# Side-chain replacements in a minibinder against an Atopobiaceae protein

The target was a polyketide cyclase/dehydrase/lipid transport protein from Atopobiaceae.

Target sequence: MRVQRAVAASPERVFALIERSVAADMEQAGRKPGPAGIRRGTAYTKSMRTKLGASRSVKVRVEAFDAPHLYEASFTSADGVNRVRYEVESAGGGALVSYEESFEAPTRLGSLNGRIMQRLYAHRAKRRMNALLDVMEAQLAAE

Starting binder sequence: NDEEEEEKEEMIEKVFKIFEEYVKSDDDDDEDDEEEDEKFLKEIRELLKKLSLEDLKELLRHFLFMALDFSILN

Structure prediction before any mutation:
């Protein structure tokens, strides 16, 4: 699933926001960025709560970190793998942000179960992903 | 048997109610979204009827992962 947004901020400003957000997420999980900072292979574990009250242990791994153009991460738990990817390109006086997200259900689920989970994920994904870009745009505008 | 079918129907309704709450956002009141949500939920209910009781239990156990927000932007 992929959404795009043209924002009135340079690629460097967009990517700096992404980097700050990752650093804040690591700090909340009790992990400090190393002396080299965030980079490909950076990994940490966090506990995430759902709106239904359940908690999951999630392993986060930075799969790509090529400032100011590319950030990719994977989120692995017992329930499957989520992947996020930000691509940032120069566009006019600002940037074109591409945000991509995917979910892979556990392979032991039956094909019908996997299809149901994927359809639920997909039904909400574009609304959620566009709302995320709205937040990003608003934060950049407030700087 | 009748007891297993009653338990299965009960589980279908439990799972469906949980999915309905997930699909219907509390902050999204767009009329087009609501119609799409109801059409989608009808399709989901029919798919749930095709699952075994054990598959329904498995599906519910994994649903919590779908409700997680993996956004790094708050």
């Amino acid at each position: 699933m992929r959404v795009q947004r043209a924002v009135a901020a340079s690629p460097e400003r967009v990517f700096a926001l992404i980097e700050r957000s990752v650093a804040a997420d690591m700090e909340q999980a009790g992990r400090k960025p190393g002396p080299a900072g965030i980079r490909r292979g950076t990994a940490y574990t966090k506990s995430m709560r759902t709106k239904l009250g359940a908690s999951r242990s999630v392993k986060v791994r930075v799969e790509a970190f090529d400032a100011p153009h590319l950030y990719e991460a994977s989120f692995t738990s017992a329930d499957g793998v989520n992947r996020v990817r930000y691509e940032v390109e120069s566009a006019g006086g600002g940037a074109l942000v591409s945000y991509e997200e995917s979910f892979e259900a556990p392979t032991r689920l039956g094909s019908l179960n996997g299809r149901i989970m994927q359809r639920l994920y997909a039904h909400r994904a574009k609304r959620r992903m566009n709302a995320l870009l709205d937040v990003m745009e608003a934060q950049l505008a407030a700087e | 048997n009748d007891e297993e079918e009653e338990e299965k129907e009960e589980m279908i309704e439990k799972v469906f109610k949980i999915f309905e709450e997930y699909v219907k956002s509390d902050d999204d009141d767009d009329e087009d979204d609501e119609e799409e949500d109801e059409k989608f939920l009808k399709e989901i209910r029919e798919l749930l009827k095709k699952l075994s009781l054990e598959d329904l239990k498995e599906l519910l156990r994994h649903f919590l992962f779908m409700a997680l927000d993996f956004s790094i932007l708050n």

All structures and changes in binding described here were predicted by computer rather than measured.

## 1. E7K, S25A and D28G

In the starting binder, loop residue S25 grazed target R124, while E7 and D28 had no lasting contacts. Following these replacements, the target was predicted to be bound about as well as before. A25 hydrogen-bonded to target R124 through its backbone, which requires no serine hydroxyl, and the other two positions stayed free. The starting design remained the parent sequence.

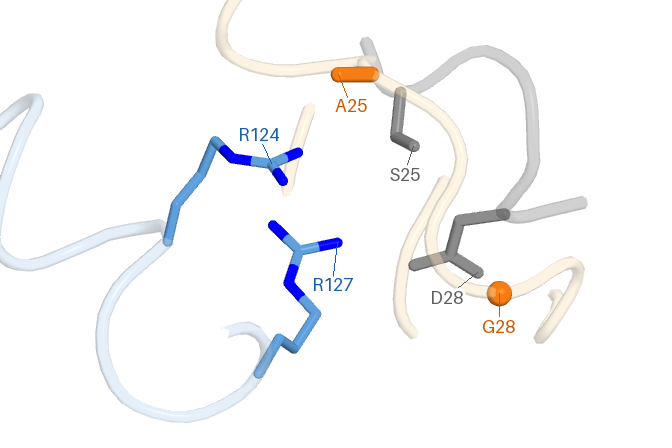
S25A and D28G with target R124 and R127, showing old side chains in gray, new ones in orange and target residues in blue. Each close-up shows one of several predicted models, with close polar atoms joined by dashes; the text counts only contacts that most of the models share.

## 2. H62Q and F65W

On binder helix 3, H62 hydrogen-bonded to target D79 and rested against L109 and M117, while F65 lay on target S77 and D79. Predicted binding after these replacements was stronger, and the variant became the parent sequence.

Q62 only brushed target T107, L109 and M117, whereas the larger W65 added target V58 and F103. Either the extra hydrophobic contact or the removal of histidine could have helped.

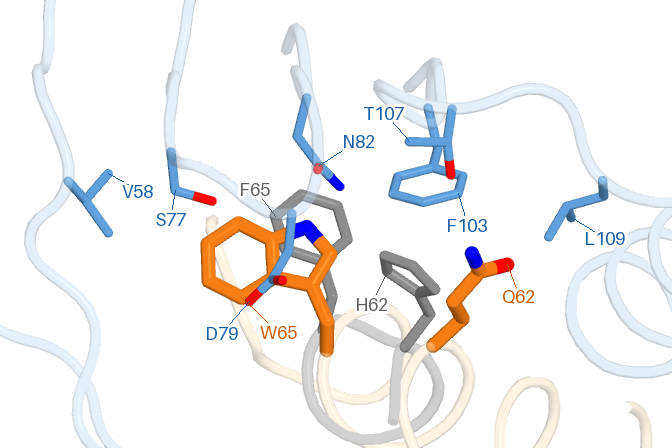
F65W and H62Q among target V58, S77, D79, F103, T107 and L109.

## 3. L51E and L64F

Binder loop residue L51 sat against target L112, N113 and I116, and L64 on helix 3 met target T50 and L52. Under these replacements, the modelled interface became much weaker. The binder could not be placed reliably, so its new contacts were unknown. Burying a charge against hydrophobic residues is a plausible cost, though the bulkier F64 may also have interfered.

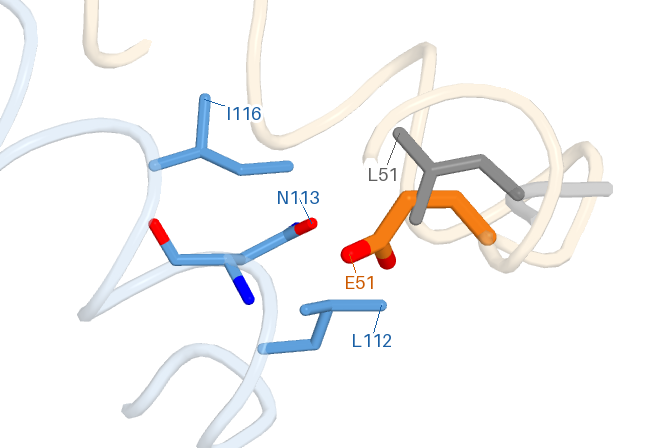
L51E beside target L112, N113 and I116.

## 4. I18S, W65F and L73F

Binder I18, on helix 1, had no stable contact, and W65 covered target V58, S77, D79 and F103. L73, in the C-terminal loop, touched target Y86, L132 and M136. This variant greatly improved predicted binding and became the parent sequence.

F73 kept the leucine's partners and added target L17, I18, S21 and V135, suggesting that its ring filled a largely hydrophobic pocket more completely. The restored F65 exchanged target V58 for G80 and V81, and S18 skimmed target L52. No replacement was tested alone, so the gain belongs to the group.

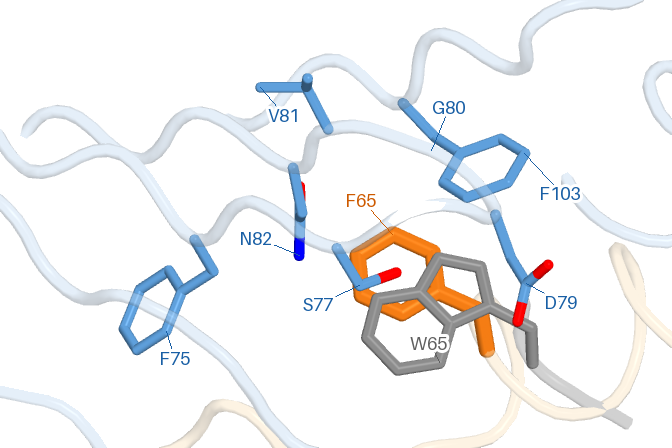
W65F with target S77, D79, G80, V81 and F103.

## 5. E58V and L68W

Binder E58, on helix 3, lightly touched target N113, and loop residue L68 lay across the target's strands at M48, R49, T50 and R56. In predicted binding, these replacements made the binder inferior to the parent sequence.

V58 still grazed target N113, but W68 moved to target M117, L120 and Y121, with a backbone hydrogen bond to R128. The indole may have been too large for the leucine's site.

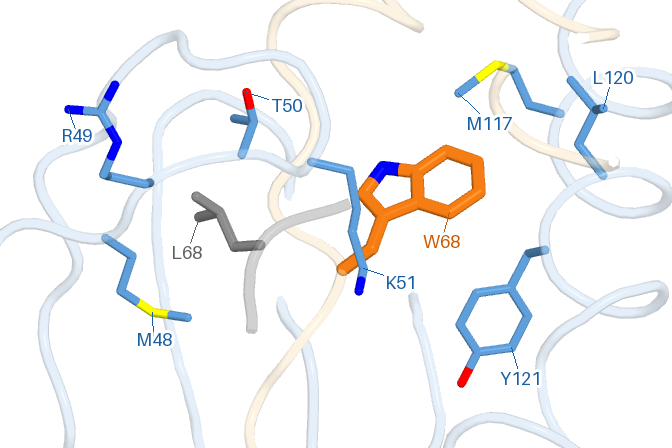
L68W with target M48, R49, T50, M117, L120 and Y121.

## 6. D30V, I44Q and D55E

Binder D30 had no steady partner, I44 on helix 2 brushed target I116 and R119, and D55 on helix 3 made a backbone hydrogen bond to target N113. The replacements rendered the binder less potent in the prediction. Contacts at all three positions were unchanged and did not explain the decline.

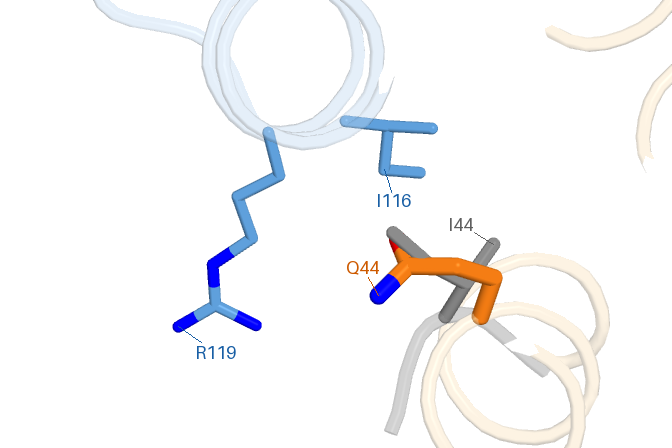
I44Q beside target I116 and R119.

## 7. F19H, L51Y and A67D

Binder F19, on helix 1, leaned on target I116 and L120, L51 met target L112, N113 and I116, and A67 grazed target T50. Following these replacements, the target was predicted to be bound far worse than by the parent sequence. No trustworthy arrangement of the complex emerged. Each replacement added polarity at a nonpolar position, which may have made burial less favorable.

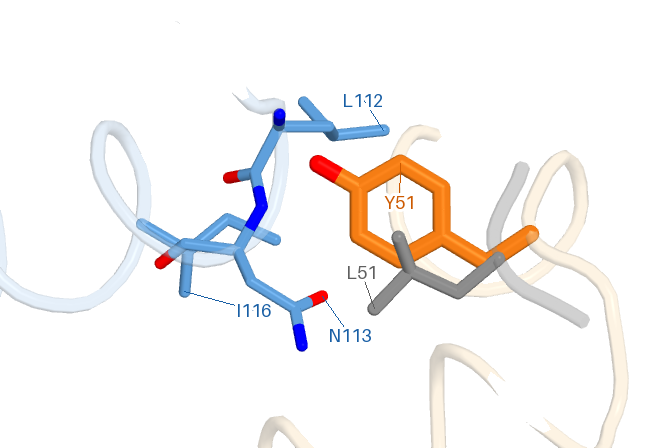
L51Y near target L112, N113 and I116, with the variant laid onto the earlier design's pose.

## 8. D26K, D28G and L68M

Binder D26 skimmed target K51, D28 had no lasting contact, and L68 occupied its site on the target's strands. Computed binding after these replacements was about the same, and the parent sequence was kept.

K26 lost its contact, and G28 brushed target A131. M68 retained target M48, T50 and R56, so a flexible hydrophobic chain could apparently stand in for leucine in this combination.

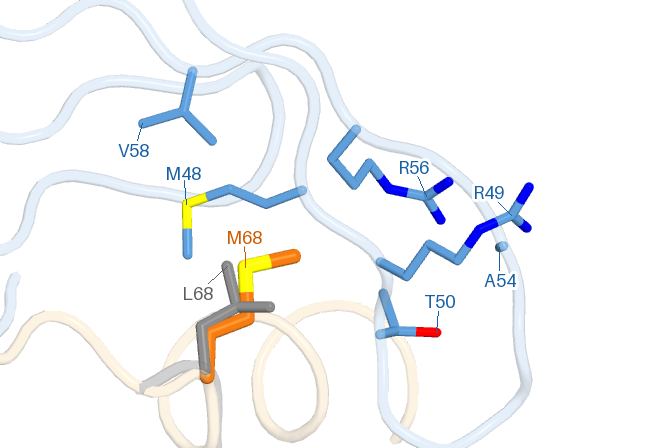
L68M against target M48, R49, T50 and R56.

## 9. Q62H, L68M and F73L

In the parent sequence, Q62 hydrogen-bonded to target T107, L68 lay on the strands, and F73 filled the hydrophobic pocket. Under these replacements, the predicted interface became much weaker.

H62 hydrogen-bonded to target D79 and R108, M68 kept only target M48 and T50, and L73 reached only target L17, L132 and M136. Since L68M had been tolerated once, the reversions at 62 and 73 were the likelier causes, with an underfilled pocket a reasonable suspect.

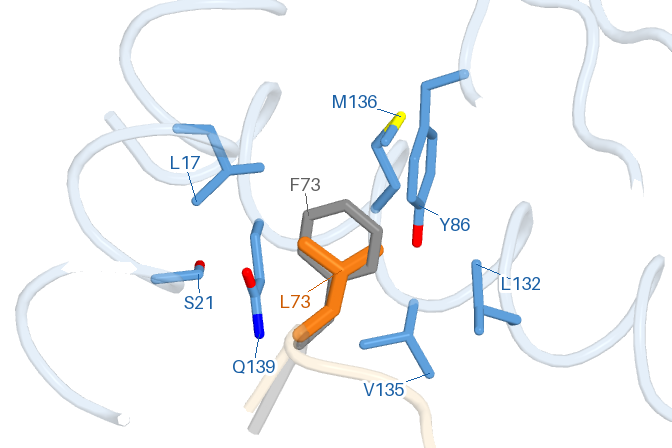
F73L among target L17, S21, Y86, L132, V135 and M136.

## 10. E21I and L68M

Binder E21, on helix 1, rested on target L52, and L68 touched target M48, R49, T50 and R56. This variant sharply reduced predicted binding.

I21 still met target L52, but M68 shifted to target M48 and V58, and binder R61 lost its backbone hydrogen bond to target R56. Comparison with variant 8 implicates E21I or its pairing with methionine, although the contacts at position 21 offered no reason.

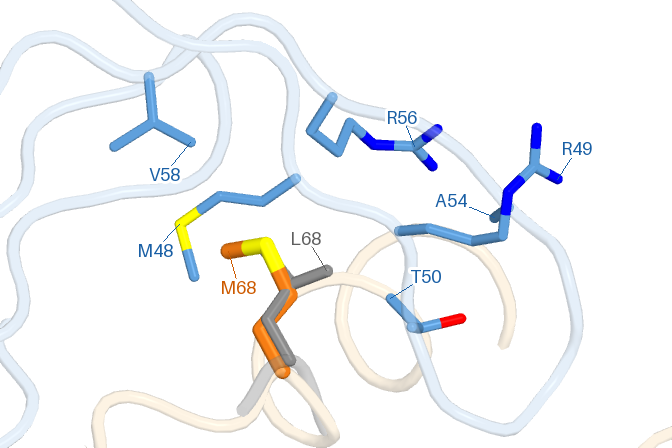
L68M with target M48, T50, R56 and V58.

## 11. E43D, D69N and F73Y

Binder E43, on helix 2, formed a salt bridge with target R119, D69 grazed target M48, and F73 sat in its pocket. In computed binding, these replacements made the binder far inferior to the parent sequence.

D43 kept the bridge, N69 had no steady partner, and Y73 lost target I18, S21 and V135. The tyrosine hydroxyl probably suited this mostly nonpolar site poorly, though its effect was not isolated.

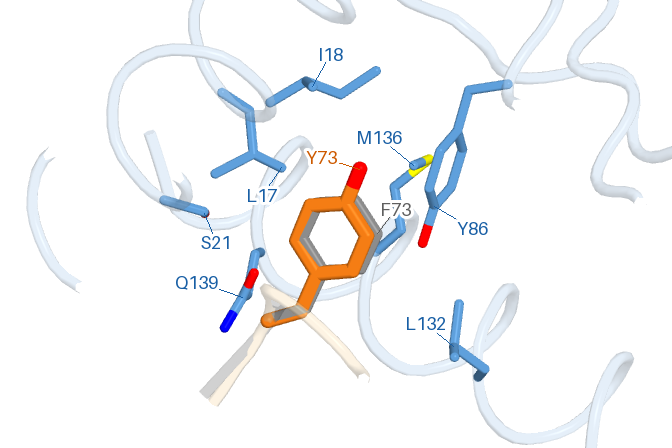
F73Y among target L17, I18, S21, Y86, L132 and M136.

## 12. E21H, E43A and L68M

Binder E21 touched target L52, E43 paired with target R119, and L68 lay on the strands. These replacements were predicted to render the binder much less potent.

H21 only skimmed target L52, A43 could not form the salt bridge, and M68 traded target R49 and R56 for V58. Losing the charge pair may have mattered, but variant 10 had also fared badly with changes at 21 and 68 alone.

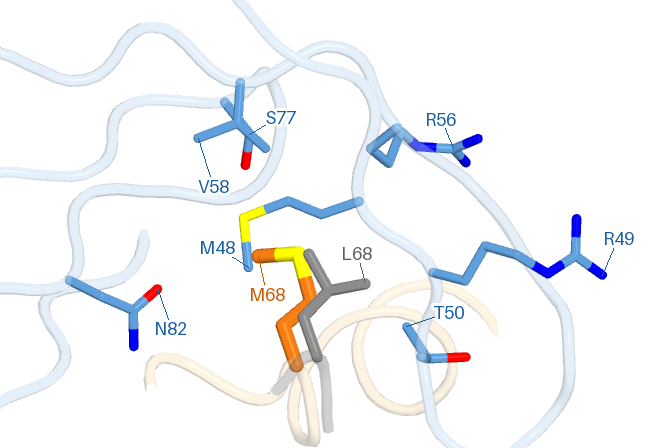
L68M beside target M48, R49, T50, R56 and V58.

## 13. D28G and D32T

Neither binder D28, in a loop, nor D32, on helix 2, touched the target consistently. Following their replacement, the target was expected to be bound about as well as by the parent sequence, which was retained. T32 gained a hydrogen bond to target R127, while binder D33 and D37 lost their salt bridges to it, perhaps an even exchange.

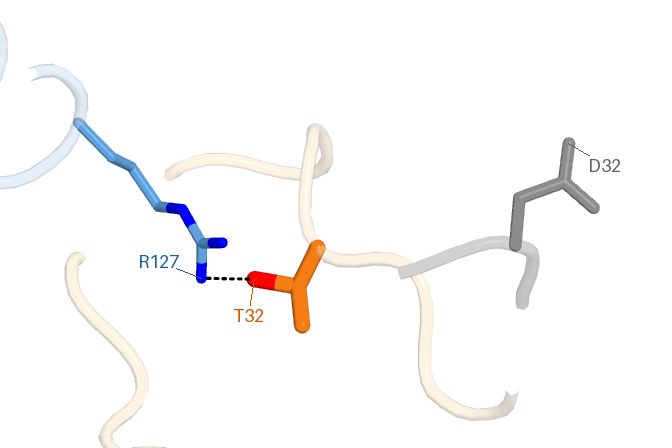
D32T near target R127, with the old binder laid onto the new pose.

## 14. L51V, D55E and F70L

Binder L51 contacted target L112, N113 and I116, and D55 had its backbone bond to target N113. Loop residue F70 nestled against target M48, F75 and N82. Modelled binding after these replacements was weaker.

E55 preserved the bond, but the shorter V51 reached only target L112, and L70 lost target M48 while gaining V84 and E101. Either smaller side chain may have fitted less snugly.

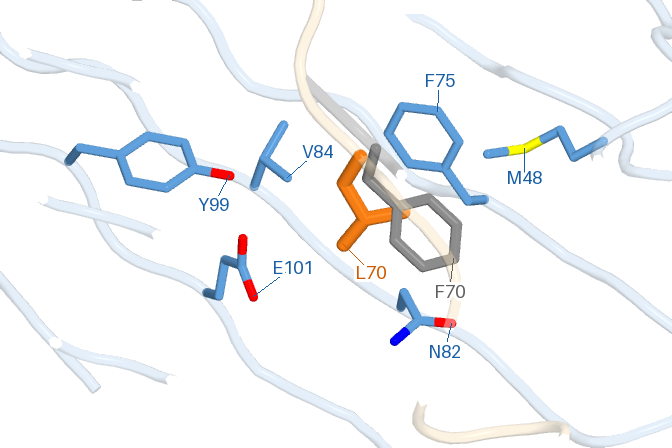
F70L with target M48, F75, N82, V84 and E101.

## 15. S25A and D28G

In the parent sequence, S25 hydrogen-bonded to target R124, and D28 had no regular partner. Under these replacements, the predicted interface became neither clearly stronger nor weaker, and they were not carried forward. As in variant 1, A25 bonded to target R124 through its backbone, so the hydroxyl appeared dispensable.

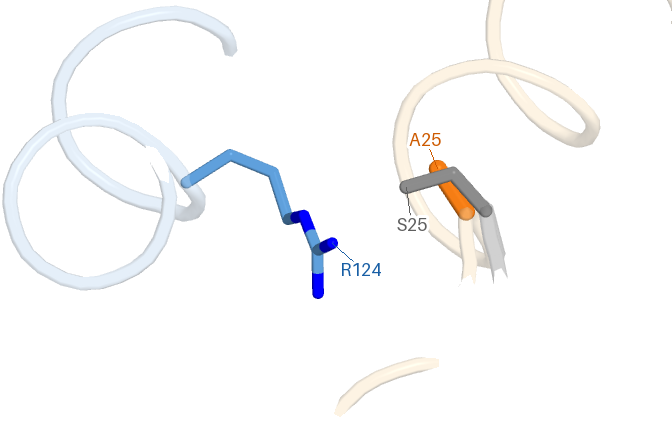
S25A beside target R124.

## 16. S25A, D55E and L68S

Binder S25 and D55 hydrogen-bonded to target R124 and N113, respectively, while L68 covered the strand site. This variant greatly reduced computed binding.

A25 and E55 kept only glancing contacts, and S68 scarcely reached target M48 and T50. With S25A tolerated earlier, a small polar residue leaving the strands uncovered was a likely cause, possibly compounded by D55E.

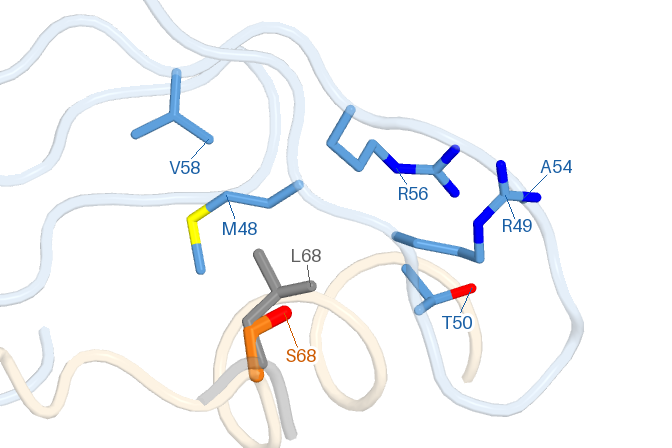
L68S with target M48, R49, T50 and R56.

## 17. F19V and L47Y

Binder F19 pressed against target I116 and L120, and L47, on helix 2, against target L112 and I116. In predicted binding, these replacements left the binder inferior to the parent sequence.

V19 lost target I116. Y47 kept its partners and hydrogen-bonded to target N113, which binder L51 no longer rested on. The new bond apparently did not offset looser packing along this target helix.

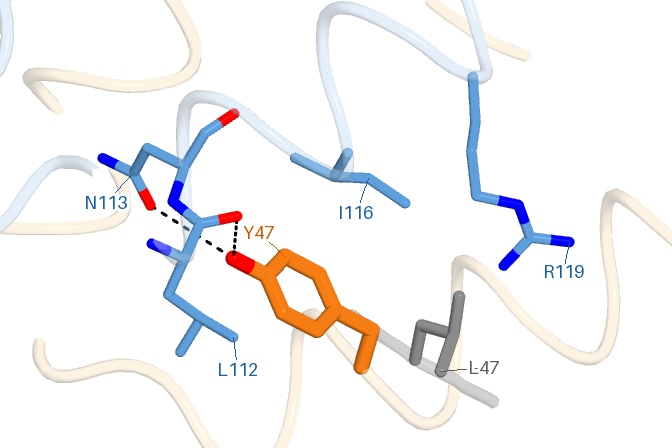
L47Y beside target L112, N113, I116 and R119.

## 18. F19M and L68F

Binder F19 met target I116 and L120, and L68 spanned target M48, R49, T50 and R56. The replacements rendered the binder less potent in the model.

M19 lost target I116, as valine had, again suggesting that the ring was useful there. F68 retained the leucine's partners, but binder R61 lost its backbone bond to target R56, perhaps because of the added bulk nearby.

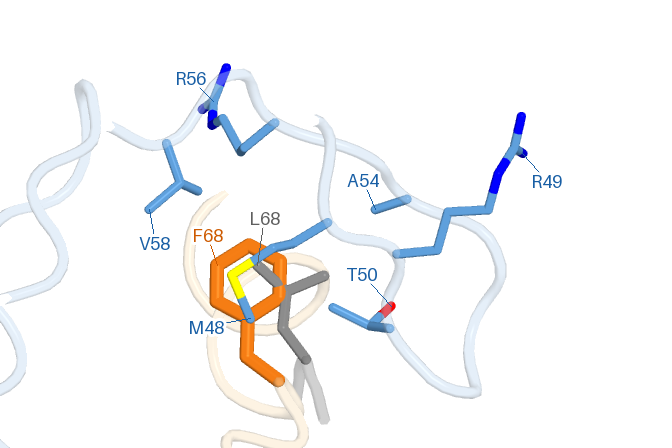
L68F against target M48, R49, T50 and R56.

## 19. E36K, F40W and D55Q

On binder helix 2, E36 brushed target H123, and F40 lay against target R119, L120 and H123. Binder D55 made its backbone bond to target N113. Following these replacements, the target was predicted to be bound worse than by the parent sequence.

K36 lost contact, W40 kept the same partners, and Q55 added a hydrogen bond to the backbone of target L109. These contacts explained little, though a lysine may have been unwelcome near this arginine-rich helix.

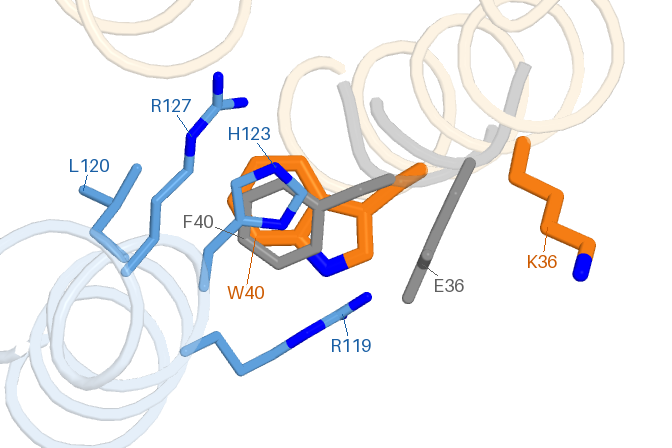
F40W and E36K with target R119, L120, H123 and R127.

## The best design

Variant 4 was the best overall, with a confidently modelled interface and far better predicted binding than the start. It carried I18S, H62Q and L73F, position 65 having returned to phenylalanine.

Final binder sequence: NDEEEEEKEEMIEKVFKSFEEYVKSDDDDDEDDEEEDEKFLKEIRELLKKLSLEDLKELLRQFLFMALDFSIFN

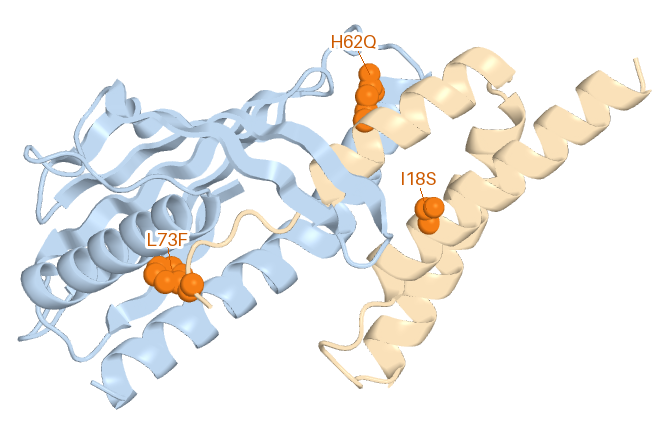
The final complex, with the target in pale blue, the binder in pale orange and side chains that differ from the start as orange spheres.

## What this target wants from a binder

The predictions favored a hydrophobic C-terminal segment with closely matched side chains. Binder position 73 did best with phenylalanine in the pocket around target L17, Y86, L132 and M136, while variants with leucine or tyrosine fared much worse. Position 68 favored leucine on the target's strands. Methionine was tolerated in only one combination, and serine, phenylalanine and tryptophan all accompanied losses. Binder F65 and F70 supplied further aromatic packing, and Q62 a hydrogen bond to target T107.

Along the target helix bearing L112, I116 and L120, the predictions favored keeping binder F19, F40, L47 and L51, bordered by acidic residues such as E43 and D37 facing target R119 and R127. Every variant that replaced binder E21 or D55 lost predicted binding, for unclear reasons, whereas positions 7, 25, 26, 28 and 32 tolerated the changes tried.

Because replacements always came in groups, these preferences remain inferences. Together, the predictions argued against shrinking the hydrophobic anchors, adding polar groups to them, or assuming that a larger ring or an extra hydrogen bond would improve the fit.